# Editing a minibinder against ribosomal RNA large subunit methyltransferase J

The target is ribosomal RNA large subunit methyltransferase J.

Target sequence: MNYSHAFHAGNFADVMKHIVLTRLVEYLKKKDAAFRVIDTHAGIGQYDLTGAIAKRSPEWLDGIGKVLKGGLPQKAQALAKPYLDVIAALNPGDRLETYPGSPLLVRKLFRQQDRLSALELHPEYAERLGKLFEGDVQVRVIHLDGWLALNAHVPPKERRGLVLVDPPFEEQGEFERLVDGLQKAHRKFPGGLYALWYPLKDTRAVHDFVSSLAATGIPRVLRAEISIRLASNPPRLHGSGMILVNPPFTLEGELRVLLPALAQMLGDPGQGRHRLEWIAGEIAPAAAPVATAPAPRVRTGSTGSPRPRKG

Starting binder sequence: GETFDLYAGNYIEDIVRLQKLGASDEIGELMLMLVNLTDGPPTEEEKAEIERIIARAAALIAELLRQQ

All structures and outcomes here are computed predictions, and none has been measured.

1. Is the L37G candidate a better binder than the starting design, our first template? No, it is predicted to be far poorer, and the edit is dropped. L37, in the binder's second helix, only grazes the target's K157, yet with glycine there the binder cannot be placed reliably. So faint a contact does not explain the loss. Leucine may instead support the binder's own fold, which flexible glycine would loosen.

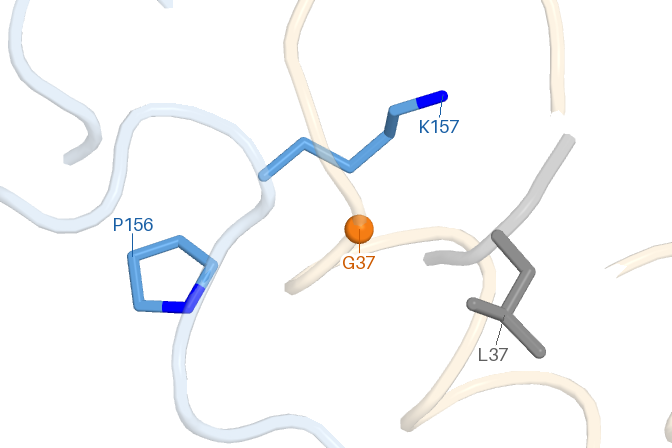
L37G overlaid on the template's pose near target P156 and K157, with the old side chain in gray, the new residue in orange and target residues in blue. These views use one predicted model apiece and draw its polar contacts as dashes; the text counts only contacts that most of the models share.

2. Is the candidate with E29H, L32F and P42Y worth pursuing? No, it is predicted to bind far worse. In the template's second helix, E29 hydrogen bonds to target N151, while L32 nestles in a hydrophobic target patch that includes I142, L144 and L148. The binder's loop residue P42 merely brushes target K157. The candidate has no dependable pose. Phenylalanine may be too bulky for the patch, but the blame cannot be divided among the edits.

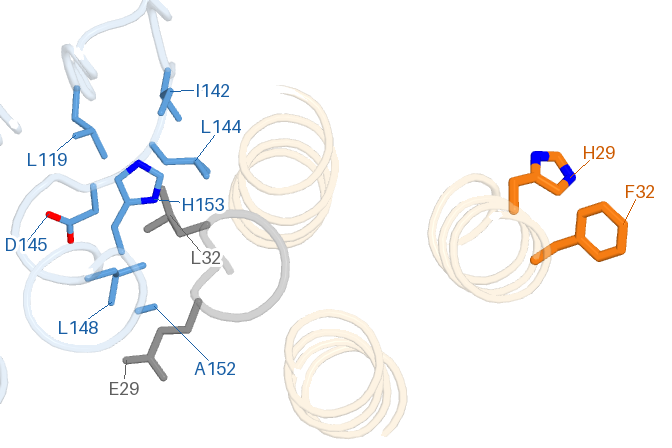
L32F and E29H overlaid on the template's pose, with target residues including I142, L144, L148 and A152.

3. Is binding preserved, improved or reduced after E29D? It is sharply reduced in the prediction, with no convincing bound arrangement. Besides bonding to target N151, the template's E29 lies against target L148 and A152. Aspartate keeps the charge but is a carbon shorter and less favorable in a helix, so reach or helix stability probably matters here.

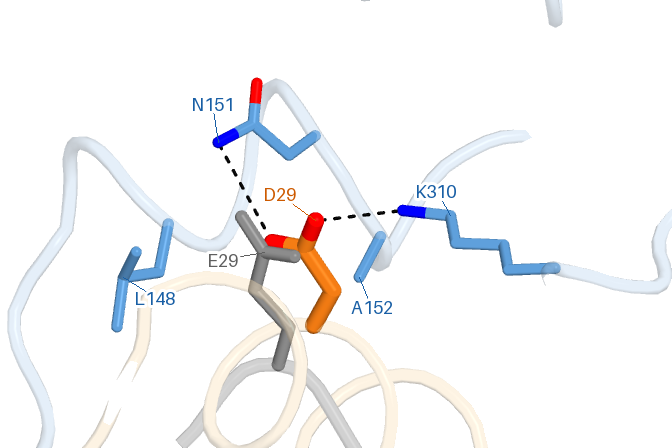
E29D with target L148, N151, A152 and K310.

4. Does E46R sacrifice binding strength? Yes, predicted strength falls, and the binder's placement becomes uncertain. E46, in the binder's third helix, forms a salt bridge with target K157. Arginine reverses the charge, likely turning that attraction into repulsion.

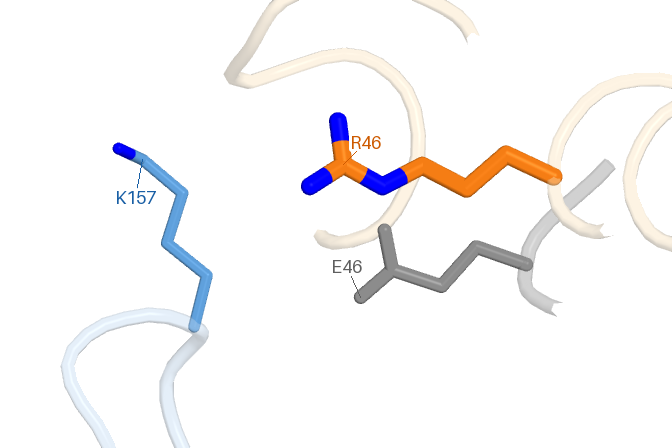
E46R with target K157.

5. Is binding diminished in the L37W candidate? Yes, modelled binding is greatly diminished, and no reliable pose emerges. Again, the light touch between binder L37 and target K157 does not account for it. Since both glycine and tryptophan fare badly, the binder's fold may need something of leucine's size and shape here.

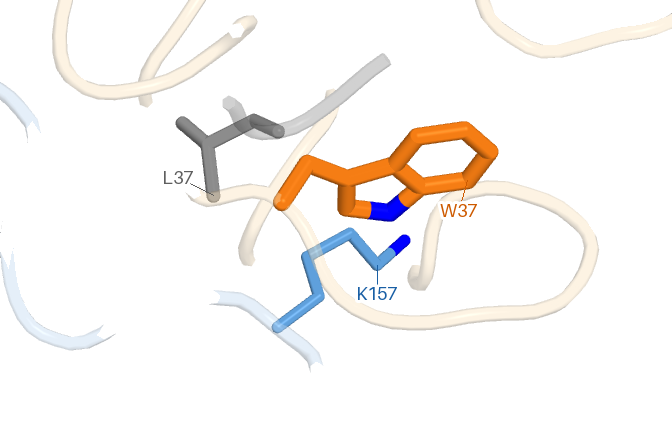
L37W overlaid on the template's pose, beside target K157.

6. What do D25L, N36E and G40E together do to binding? It is predicted to become much weaker, with no trustworthy pose. In the template's second helix, D25 rests on target L148 and N36 hydrogen bonds to the backbone of target P155. In the following loop, the backbone of binder G40 bonds to target K157. Glutamate cannot donate a hydrogen bond as asparagine does, and it restricts a loop more than glycine, but any of the edits could be responsible.

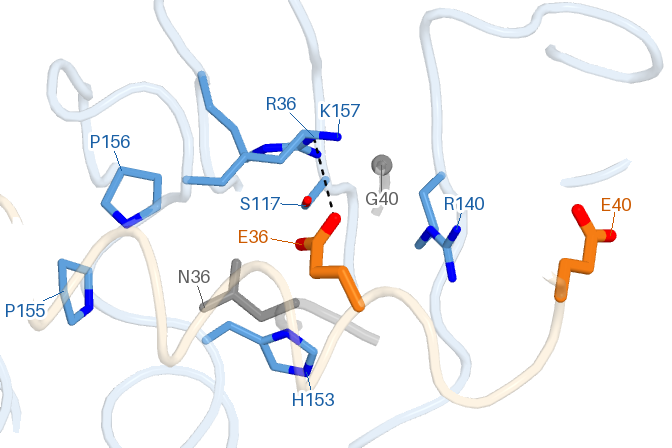
N36E and G40E with target residues including R36, R140, P155 and K157.

7. Do Q19S, E29Y and L32N make a better binder than the template? No, they make a poorer one in the prediction, and its position is unresolved. Q19, in the binder's first helix, normally leans on target L144. Shortening it, replacing the binder's partner for target N151 and putting polar asparagine into the hydrophobic patch could each contribute.

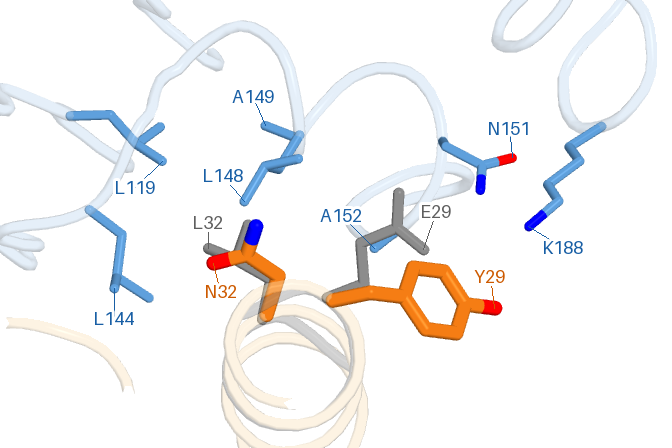
L32N and E29Y overlaid on the template's pose, with target residues including L144, L148, N151 and A152.

8. Is A59E worth pursuing for binding? Yes, this candidate is predicted to bind better, and it becomes the template. Position 59, in the binder's third helix, makes no lasting contact with the target as either alanine or glutamate, so the contacts do not explain the gain. An effect on the binder's stability or overall charge is possible.

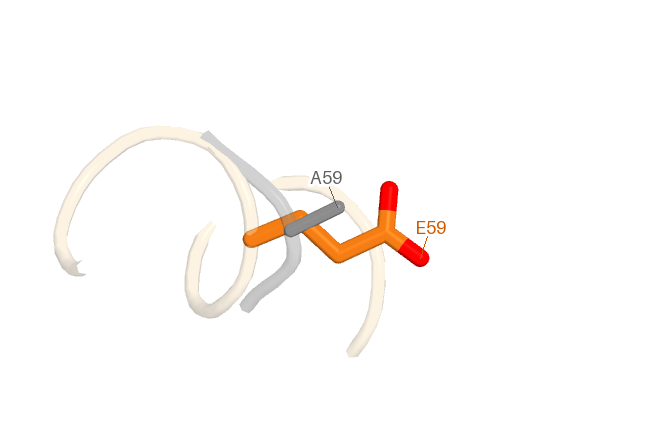
A59E, with no target residue near enough to be drawn.

9. Is binding preserved, improved or reduced after G1M, M33K and V35I? Predicted binding is greatly improved, and all these edits join the template. Binder position 1 has no steady target contact before or after. In the second helix, K33 still lies against target A152, though the backbone hydrogen bond made by M33 is gone. The larger I35 keeps valine's contacts with target I142 and H153, and adds packing and a backbone hydrogen bond with target R140. Binder I12 and I15 now reach target I142 and H143, respectively, while target H153 gains packing from binder L32 and loses it from N36. Isoleucine may fill the space better, but its share of the gain is not isolated.

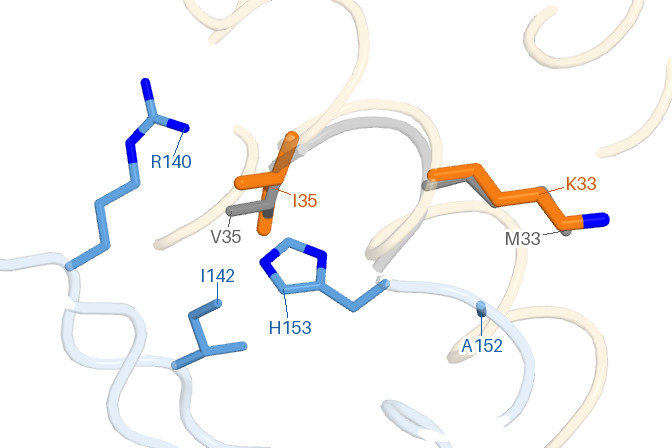
V35I and M33K with target R140, I142, A152 and H153.

10. Does K33M sacrifice binding strength? Yes, computed strength drops, so K33 stays. Methionine restores the backbone hydrogen bond with target A152, but binder I12 and I15 lose their new contacts, and I35 loses its bond to target R140. Lysine therefore contributes in this template, perhaps by letting the binder settle at an angle that suits those other positions.

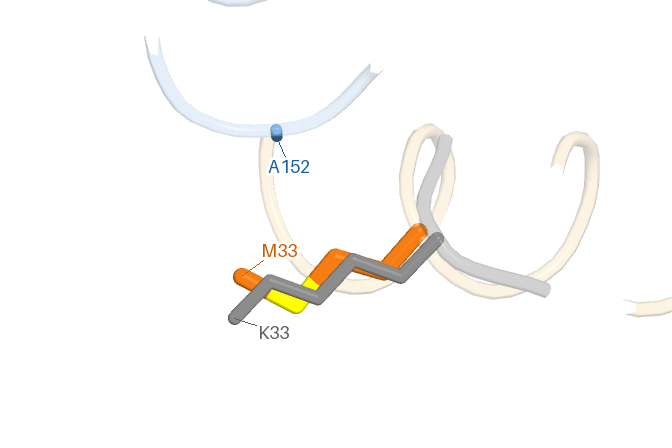
K33M with target A152.

11. Is binding diminished in the E29F candidate? Yes, it is predicted to be severely diminished. Binder F29 still touches target N151 and A152, but loses the hydrogen bond to N151 and the contact with L148. Binder I12 and I15 also lose their packing. Taken with E29D, this suggests that the position needs both glutamate's length and its hydrogen-bonding tip.

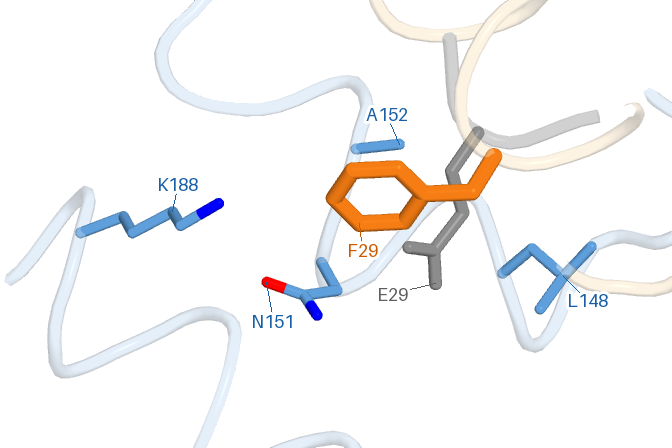
E29F with target L148, N151, A152 and K188.

12. What consequence does N36D have for binding? Modelled binding becomes far weaker, with no well-defined complex. The amide of binder N36 can donate a hydrogen bond to the backbone carbonyl of target P155. Aspartate has nearly the same shape but no donor, and would face that oxygen with a negative charge. This likely explains the loss, and it also fits the candidate containing N36E.

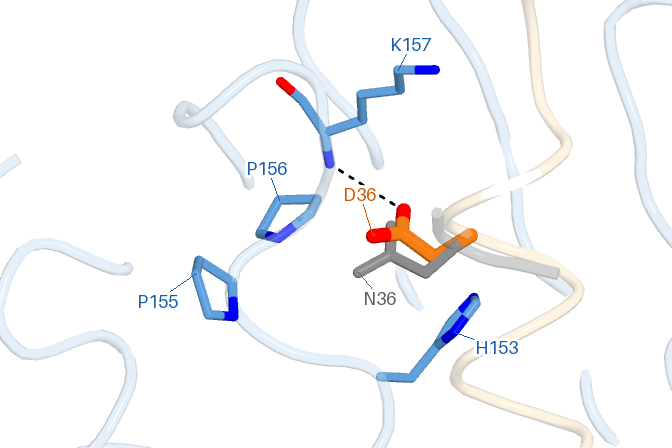
N36D with target H153, P155, P156 and K157.

13. Is the I15M candidate a better binder than the template? No, it is expected to be much poorer. I15, in the binder's first helix, sits against target H143 and L144. Methionine keeps only L144, and the binder shifts on the target. The stiffer, branched isoleucine may brace this helix in a way that flexible methionine cannot.

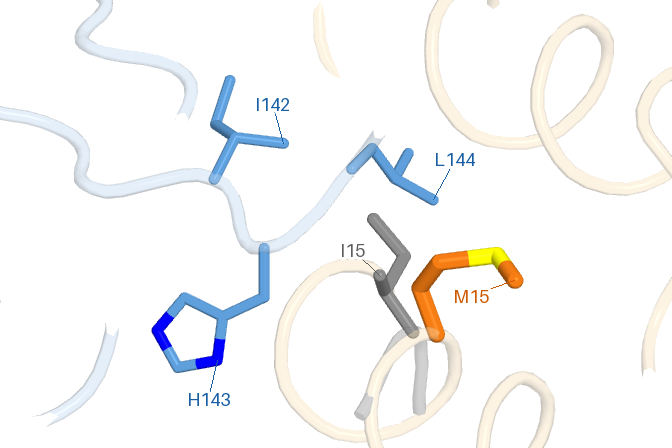
I15M with target I142, H143 and L144.

14. Is L32Q worth pursuing? No, this candidate is predicted to bind far worse and finds no settled position. Binder L32 is surrounded by target L119, I142, L144, L148, A149, A152 and H153. Burying a polar amide in such largely nonpolar surroundings probably costs hydrogen bonds to water without replacing them, as may also happen with L32N.

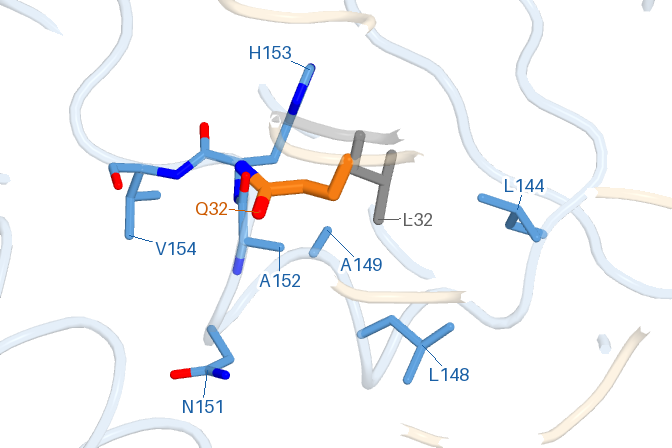
L32Q overlaid on the template's pose, with target residues including L144, L148, A152 and H153.

15. Is binding preserved, improved or reduced after G28Y, L37R and D39R? It is heavily reduced in the prediction, leaving no credible pose. G28, in the binder's second helix, only skims target L144 and L148. The binder's loop residue D39 forms salt bridges with target R36 and R140, which arginine would be expected to repel. However, binder L37 is already sensitive to replacement, and tyrosine adds considerable bulk, so no single cause can be assigned.

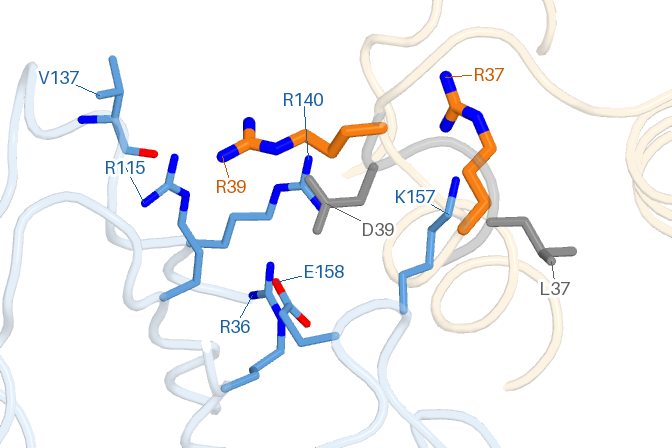
D39R and L37R overlaid on the template's pose, with target residues including R36, R140, K157 and E158.

16. Does P41E sacrifice binding strength? Yes, a great deal of predicted strength is lost. The backbone of P41, in the loop after the binder's second helix, hydrogen bonds to target K157. Glutamate hardly meets that lysine, despite their opposite charges. Proline's rigid ring probably holds the loop in the shape that the bond requires.

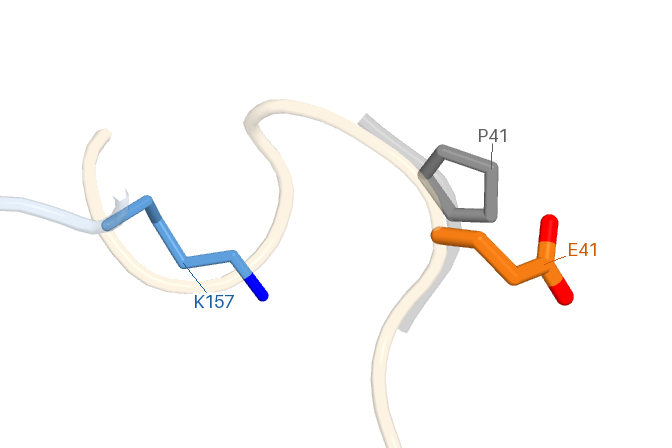
P41E with target K157.

17. Is binding diminished in the G28L candidate? No, predicted binding is enhanced, and the edit enters the template. Where glycine scarcely reaches target L144 and L148, leucine rests against both. Binder I12 also gains contact with target R140, and binder Q19 bonds to the backbone of target H143. In exchange, binder I15 leaves target H143, L32 leaves target L119, I35 loses its bond to target R140, and K33 nears the like-charged target K188. Covering the target's leucines, and perhaps steadying the helix, appears to outweigh these costs.

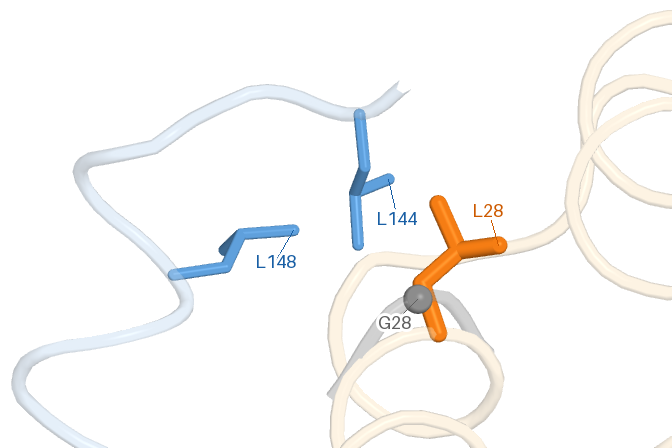
G28L with target L144 and L148.

The best design overall carries G1M, G28L, M33K, V35I and A59E. It is predicted to bind far better than the starting design, and its interface is modelled with confidence.

Final binder sequence: METFDLYAGNYIEDIVRLQKLGASDEILELMLKLINLTDGPPTEEEKAEIERIIARAAELIAELLRQQ

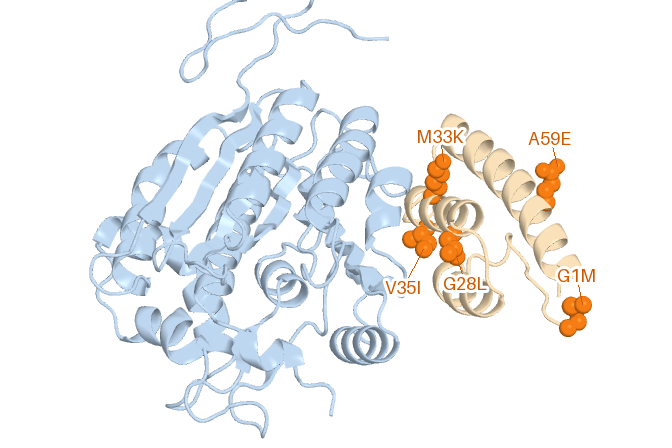
The whole final complex, with the target in pale blue, the binder in pale orange and the side chains that differ from the start as orange spheres.

The predictions favor a binder whose second helix lays aliphatic side chains over the target's hydrophobic patch around I142, L144, L148 and A152. Binder L32 sits at the center, flanked by L28 and I35, although I35 is never tested alone. The binder's first helix covers the target's stretch from R140 to L144 with I12, I15, V16 and Q19, and isoleucine is strongly preferred to methionine at position 15.

Around this core, the predictions favor closely matched polar groups: glutamate at binder position 29 to reach target N151, asparagine at 36 to bond with the target's backbone at P155, and acidic residues at 39, facing target R36 and R140, and at 46, facing target K157. They also favor binder P41, whose backbone bonds to that lysine, along with K33, L37 and E59, whose benefits seem indirect.

The predictions argue against a polar side chain at binder position 32, a shorter or aromatic one at 29, an acid at 36 or 41, a much smaller or larger residue at 37, and positive charges opposite the target's R36, R140 and K157.